Designing a nanobody against a Brachionus CS domain-containing protein

Target sequence: MEPIRPNYSFEENDKNVTFVLIIDDLKVKRKLSRKFQKYPINARVINQSFEEQSINFTIKSLNNSIVYQFLIKRLPTQIIVEKTKIKYDNNKIELILTKAETETWKPYVEYDFETINLIK

Starting nanobody, numbered sequentially along the chain: QVQLQESGGGLVQAGGSLRLSCAASGSDDDFDIMGWYRQAPGKQRELVAHSDDDSDTYYADSVKGRFTISRDNAKNTVYLQMNSLKPEDTAVYYCNAEIIDDDGVQMTYWGQGTQVTVSS

Predicted starting complex, target first:
């Protein structure tokens, strides 16, 4: 099955960028051994590649075998890879990236982060 | 270094039973999810069953009522009891284990697989 790009929202402050991926029917459960951290119970992460200037997050739904891929081949600026956080919740996944520089990524939202051409 | 060792595969007649075991070693943490996938020739690998560390389980529709997953967390071992086996259950069965860390990063481990063959 060919992967599809999930719908998402974009949030940003001076330090962080958050991609809120909409994953319909995702179910999560709270871990017993760690406070209130949640994890997916009906989906499997099959790729979570975070690099200084690219990301690839791929998750497969176990119920319907849909593969969601959120890929950005070139991020607007570098990220601090080791500070990356992933939060799971029902119907959504937050990819929380720490920017290496304070430069805003907002101009790239219009292009769905799929292009490096900026037309202002 | 995490290692998963599977056992219990083999040849069985339709209607028979097998019990698969998978022992995990080399992790300082308990596994959040342990489970079983299978892959028949010419098909994609599919989830059979998984269990979290709190005895919540998930079963593929094709095995519900026939297969039972269980875990022994003290031994880091997961079991798959397979009853009422059908020729369609013929596949290589893979043990799977996952740890999700405090940052939400998922570490996924696979066994080498064990063959299950169900003859008519």

All structures and outcomes described here are computed, and none has been measured in an experiment.

What happens when the starting design, the first template, takes D29Y in CDR1 and G104Y in CDR3? Predicted binding is greatly reduced. The binder's Asp29 forms a salt bridge with target Arg34, and its Gly104 backbone hydrogen-bonds to target Tyr88. The variant has no reliable placement. Lost charge or added bulk could be responsible, and the template stays.

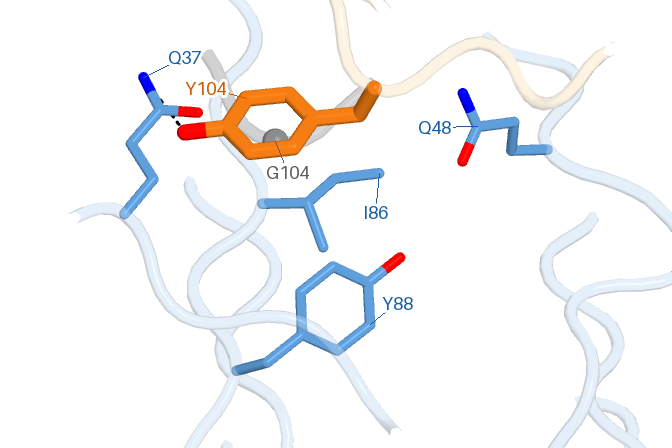
G104Y beside target Gln37, Gln48, Ile86 and Tyr88, with the old side chain in gray, the new one in orange and target residues in blue. Only one of the repeated predictions is pictured each time, with dashes for its possible hydrogen bonds; the description keeps to bonds found in a majority of the models.

How does D102V in CDR3 fare? It ranks lower and is dropped. The binder's Asp102 only grazes target Arg34 and Gln37, yet with valine the complex becomes uncertain. Contacts explain little here, though a negative charge may suit this basic neighborhood.

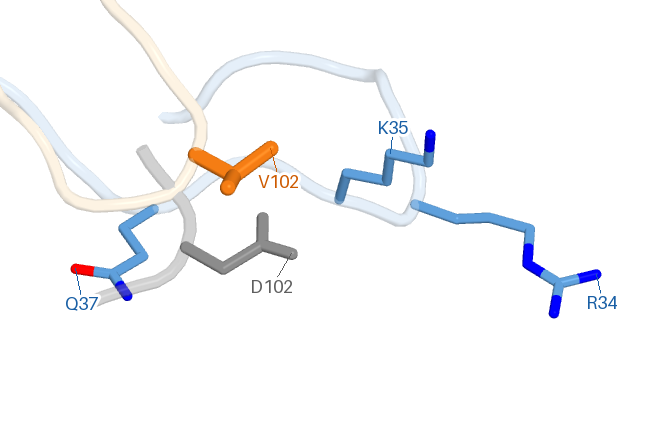
D102V with target Arg34, Lys35 and Gln37.

What do N96H and D103W in CDR3 do together? The pair is computed to be unfavorable. In the template, Asn96 brushes target Arg44, while Asp103 forms a salt bridge with target Lys85 and a backbone-to-backbone hydrogen bond with Ile86. With the larger rings, no dependable binding mode emerges. Neither mutation can be singled out, and neither is kept.

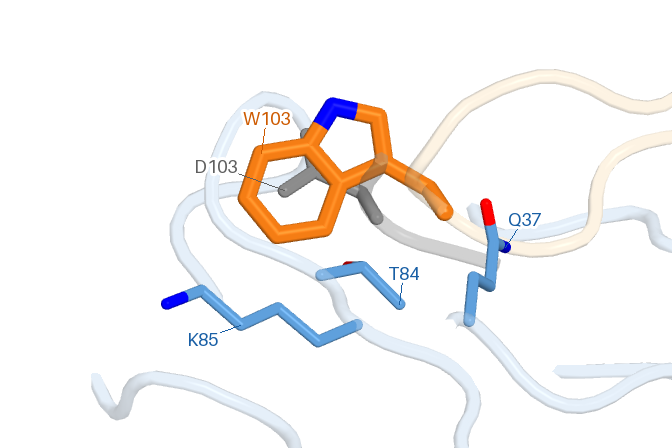
D103W with target Gln37, Thr84 and Lys85.

What follows from D32N in CDR1 and D53E in CDR2? The design ranks far higher and becomes the template. Binder residue 32 gives up its salt bridge with target Lys31 and, as asparagine, lies against Tyr39 and hydrogen-bonds to it through its backbone. Binder Asp53 hardly reaches the target, but the longer Glu53 contacts Lys31 and Leu32 and hydrogen-bonds to Tyr39 and the Leu32 backbone.

Elsewhere, binder Asp29 takes over the salt bridge to Lys31 and Asp30 bonds to target Ser33, while Ile33 and His50 lose contact with target Arg44. The richer network around Tyr39 plausibly explains the gain, which belongs to the pair.

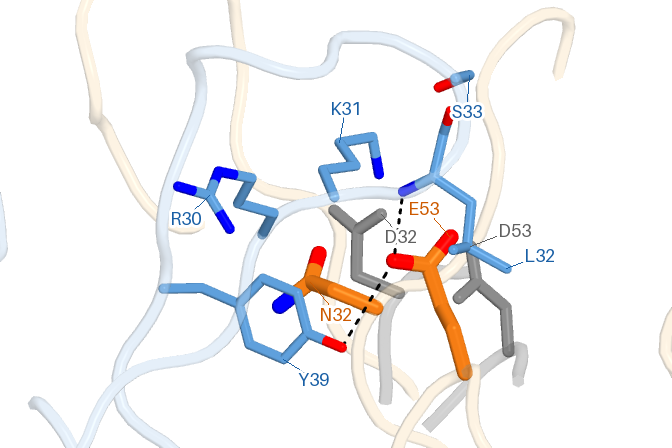
D53E and D32N with target Lys31, Leu32, Ser33 and Tyr39.

How does the binder respond to D29E and G104V? Predicted binding is sharply reduced, so the template stands. Its Asp29 bridges target Lys31 and Arg34, whereas Glu29 holds no lasting contact despite the same charge. Val104 rests against target Gln48, where glycine makes only a light touch. The binder shifts, and its Asp30 and Asn32 lose contacts too. Either glutamate's extra length or valine's branching may upset the fit.

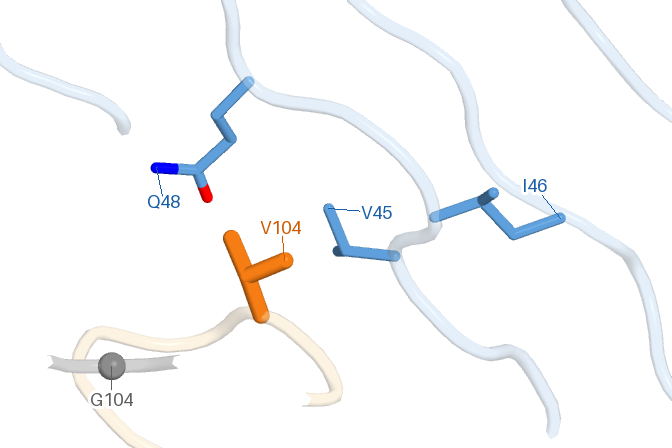
G104V with target Val45, Ile46 and Gln48, the old binder laid onto the new pose.

What does I33Y in CDR1 do? It ranks lower and is set aside. Like the binder's isoleucine, the tyrosine lies against target Tyr39, and it adds a hydrogen bond to the Pro40 backbone. New bonds also form to target Arg44. However, binder Asp30 loses its bond to Ser33, His50 its bond to the Ile41 backbone, and Asp52 its contact with Tyr39. The ring seems to fit at its neighbors' expense.

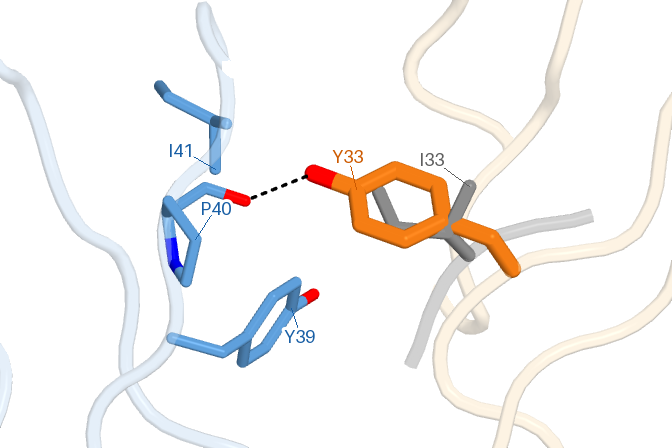
I33Y with target Tyr39, Pro40 and Ile41.

Where do I33R and Q106R leave the design? It ranks far lower, and both mutations are discarded. In the template, Ile33 touches target Tyr39, while Gln106 in CDR3 leans on target Val45 and hydrogen-bonds through its backbone to Gln48. The variant cannot be placed with confidence, possibly because added positive charge suits a surface rich in lysine and arginine poorly.

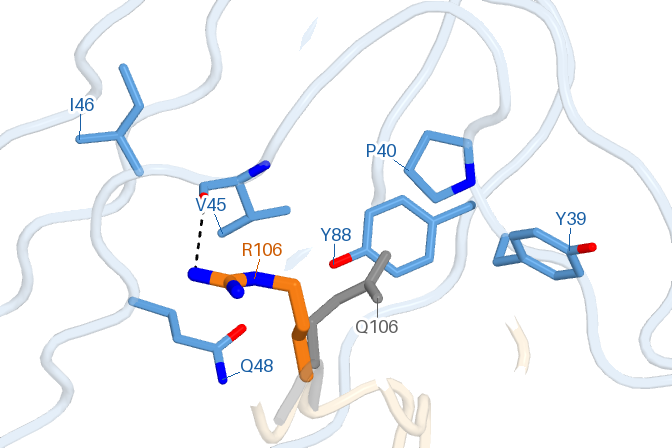
Q106R with target Val45, Ile46, Gln48 and Tyr88.

What is the effect of Y58W in CDR2 with I100R in CDR3? The combination is computed to be unfavorable and is not kept. Binder Trp58 contacts target Leu62 just as tyrosine does. Arg100 still meets target Tyr39 but lacks isoleucine's contact with Tyr88 and its backbone bond to Arg34. The binder moves, and its Asp29 loses the salt bridges to Lys31 and Arg34. Arginine may sit poorly near those positive residues, though this round does not isolate it.

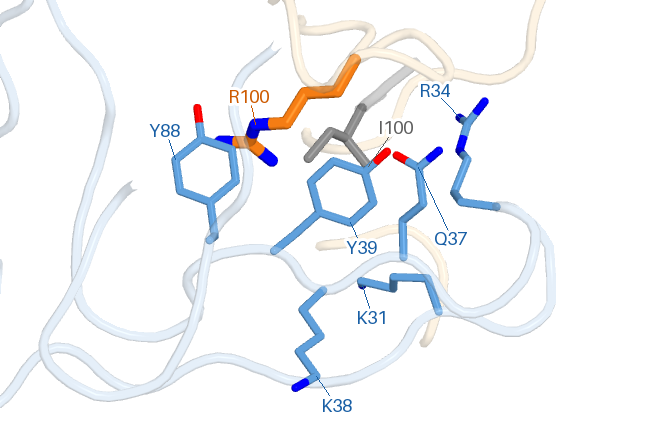
I100R with target Lys31, Arg34, Tyr39 and Tyr88.

How does I100Y compare with the template? Predicted binding is improved, and the mutation is carried forward. Binder Tyr100 keeps isoleucine's contacts with target Tyr39 and Tyr88 and also reaches Pro40 and Val45. Its backbone bonds to Lys31 instead of Arg34. A broad aromatic ring probably fills this patch of rings and nonpolar side chains more completely.

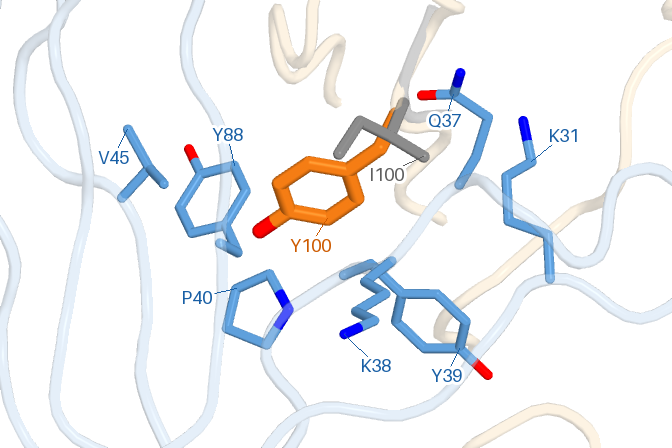
I100Y with target Lys31, Tyr39, Pro40, Val45 and Tyr88.

What comes of E98L and V105N in CDR3? The pair ranks higher and joins the template. Binder Glu98 by now only skims target Arg44, whereas leucine nestles against it, perhaps along the arginine's hydrocarbon stem. Binder residue 105 remains marginal, with asparagine grazing target Gln48 and Ile86. Hydrogen bonds appear from binder His50 to Arg44, Asp101 to Gln37 and Gln106 to the Val45 backbone, although Tyr100 loses Val45. The credit cannot be divided between the mutations.

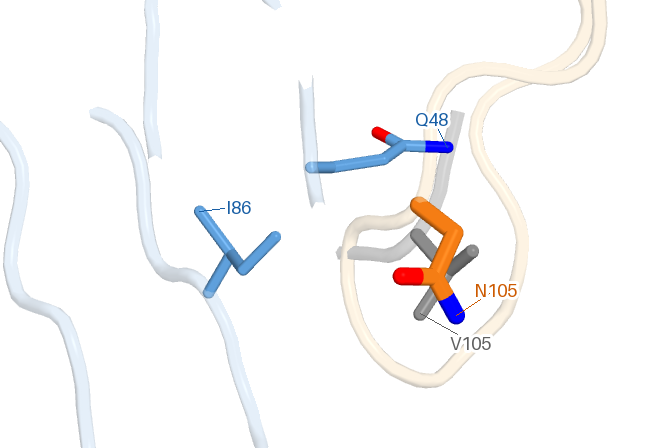
V105N with target Gln48 and Ile86.

What happens with Y100E? The design ranks far lower, and tyrosine stays. The binder's ring lies against target Tyr39, Pro40 and Tyr88, while its backbone bonds to Lys31 and Gln37. With glutamate, the binding mode is uncertain. Even on a basic target, this spot appears to want nonpolar surface more than negative charge.

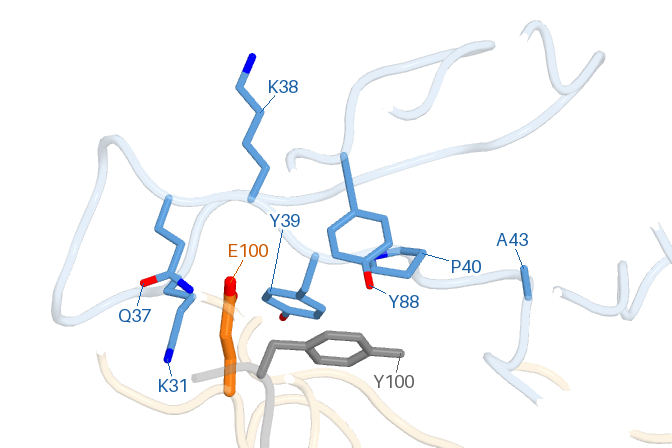
Y100E with target Tyr39, Pro40 and Tyr88, the variant laid onto the earlier design's pose.

How do L98I and G104L fare? Predicted binding is reduced, leaving the template in place. Binder Ile98 contacts target Arg44 as leucine does. Leu104 touches target Gln37, Ile86 and Tyr88, but glycine's backbone bond to Tyr88 is gone. Binder Asp29 and Asn32 also lose their hold on Lys31, and Tyr58 leaves Leu62. The added side chain may displace the loop, though L98I could contribute.

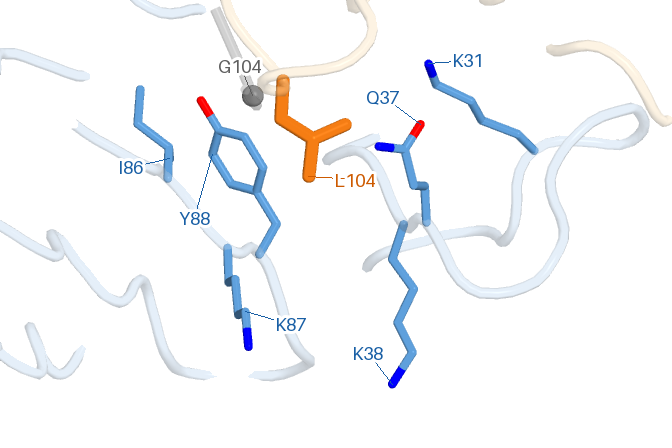
G104L with target Gln37, Ile86 and Tyr88.

What do D103M and N105Y bring? They are computed to be strongly unfavorable and are dropped. Binder Met103 merely brushes target Gln37 and Lys87, without aspartate's salt bridge to Lys85 or its backbone pairing with Ile86. Tyr105 lies against target Lys85, Lys87 and Ile96, where asparagine has little contact of any kind. The binder now sits differently, so these contacts seem to replace the earlier fit rather than extend it.

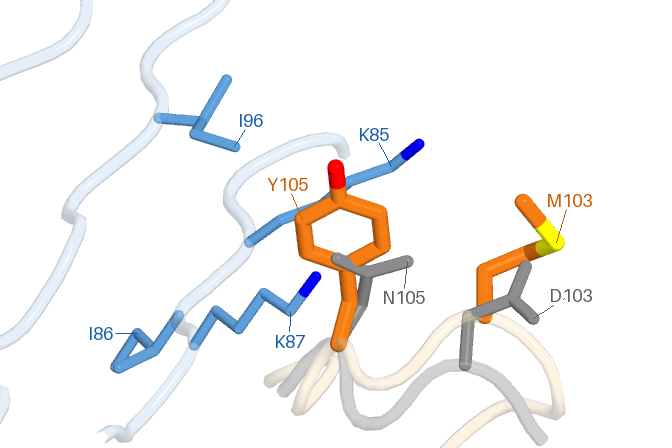
N105Y and D103M with target Lys85, Ile86, Lys87 and Ile96, the old binder laid onto the new pose.

What is the result of I33H with Y100G? Predicted binding is greatly reduced, and the template is retained. Its Ile33 touches target Tyr39 and Ile41, and histidine there is more polar. Glycine removes the binder ring that covers Tyr39, Pro40 and Tyr88. No trustworthy complex emerges, plausibly because both mutations weaken the nonpolar contact around Tyr39.

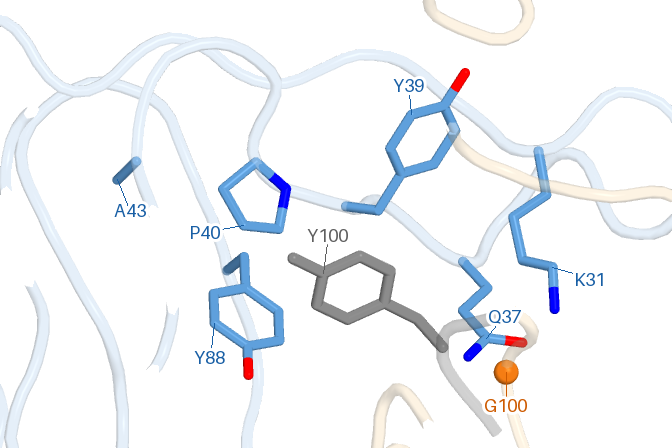
Y100G with target Tyr39, Pro40 and Tyr88, the variant laid onto the earlier design's pose.

How does the round with I33T and N105T turn out? It ranks far lower, so neither mutation is kept. Binder Thr33 has no stable contact to replace isoleucine's with target Tyr39 and Ile41, while Thr105 only grazes target Lys85, Ile86 and Lys87. The binder adopts another orientation. Losing isoleucine's nonpolar bulk is a plausible but unisolated cause.

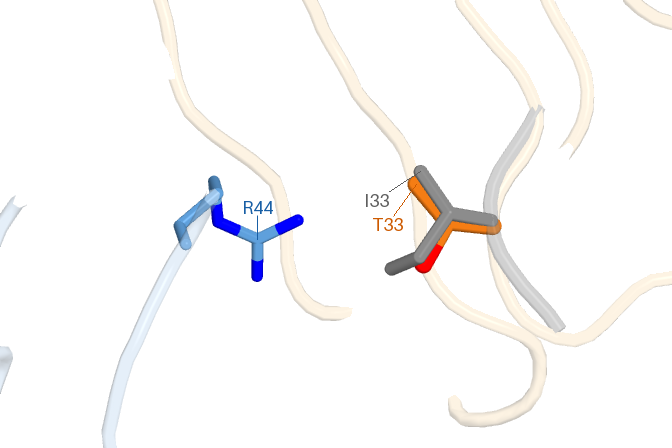
I33T with target Arg44, the old binder laid onto the new pose.

What about Y100E together with Q106N? The pair is computed to be highly unfavorable and is discarded. The binder again loses its ring against target Tyr39, Pro40 and Tyr88. Asparagine also shortens Gln106, which contacts and bonds to target Val45. The variant has no reliable placement, but that is true of Y100E alone, so little is learned about Q106N.

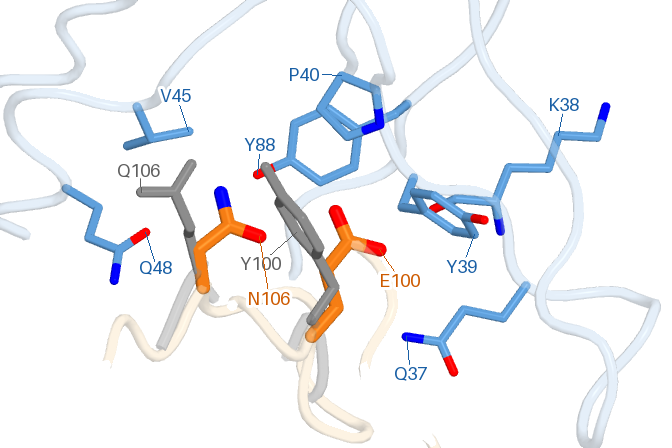
Y100E and Q106N with target Tyr39, Pro40, Val45 and Gln48, the variant laid onto the earlier design's pose.

What does D103R do? Predicted binding is essentially unchanged, and the template stays. Binder Arg103 gives up the salt bridge to target Lys85, but reaches Glu82 and hydrogen-bonds to its backbone. Binder Asp102 loses its salt bridge to Arg34. The backbone pairing with target Ile86 survives, which suggests that the Lys85 salt bridge is replaceable while that pairing holds.

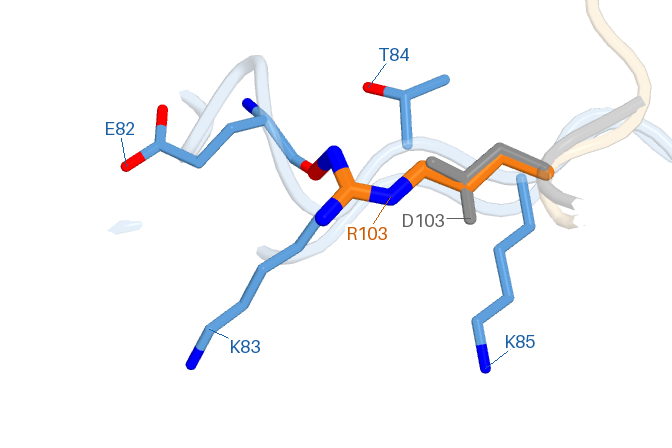
D103R with target Glu82, Lys83, Thr84 and Lys85.

The best design overall carries D32N, D53E, E98L, I100Y and V105N. It ranks far higher than the starting nanobody, and its interface is predicted with confidence.

Final sequence: QVQLQESGGGLVQAGGSLRLSCAASGSDDDFNIMGWYRQAPGKQRELVAHSDEDSDTYYADSVKGRFTISRDNAKNTVYLQMNSLKPEDTAVYYCNALIYDDDGNQMTYWGQGTQVTVSS

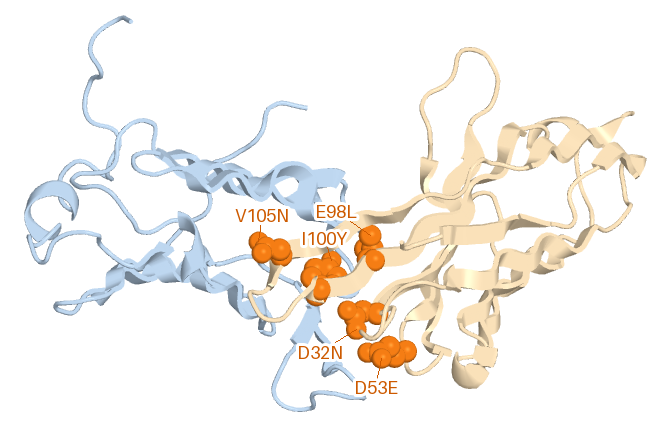
The whole final complex, with the target in pale blue, the binder in pale orange and side chains that differ from the start as orange spheres.

The predictions favor a binder that surrounds target Tyr39. That means tyrosine at binder position 100, also reaching Pro40 and Tyr88, and isoleucine at 33, with Asn32 and Glu53 favored as a pair. Around this center they favor acidic side chains: binder Asp29 and Asp102 face target Lys31 and Arg34, while Asp52, Asp54 and Asp56, never varied here, face Lys29.

In CDR3, the predictions favor Leu98 against target Arg44, together with Asn105. The best design also keeps backbone hydrogen bonds from binder residue 103 to Ile86, Gly104 to Tyr88 and Gln106 to Gln48. Position 103 accepts aspartate or arginine.

The clearest changes to avoid are glutamate at binder position 100, tyrosine at 33 and valine at 102, each computed to be unfavorable alone. Replacing Asp29 or Gly104, or putting a polar or charged residue at 33, also ranks lower every time, though only in combinations. A new contact seems to help only when the surrounding fit survives it.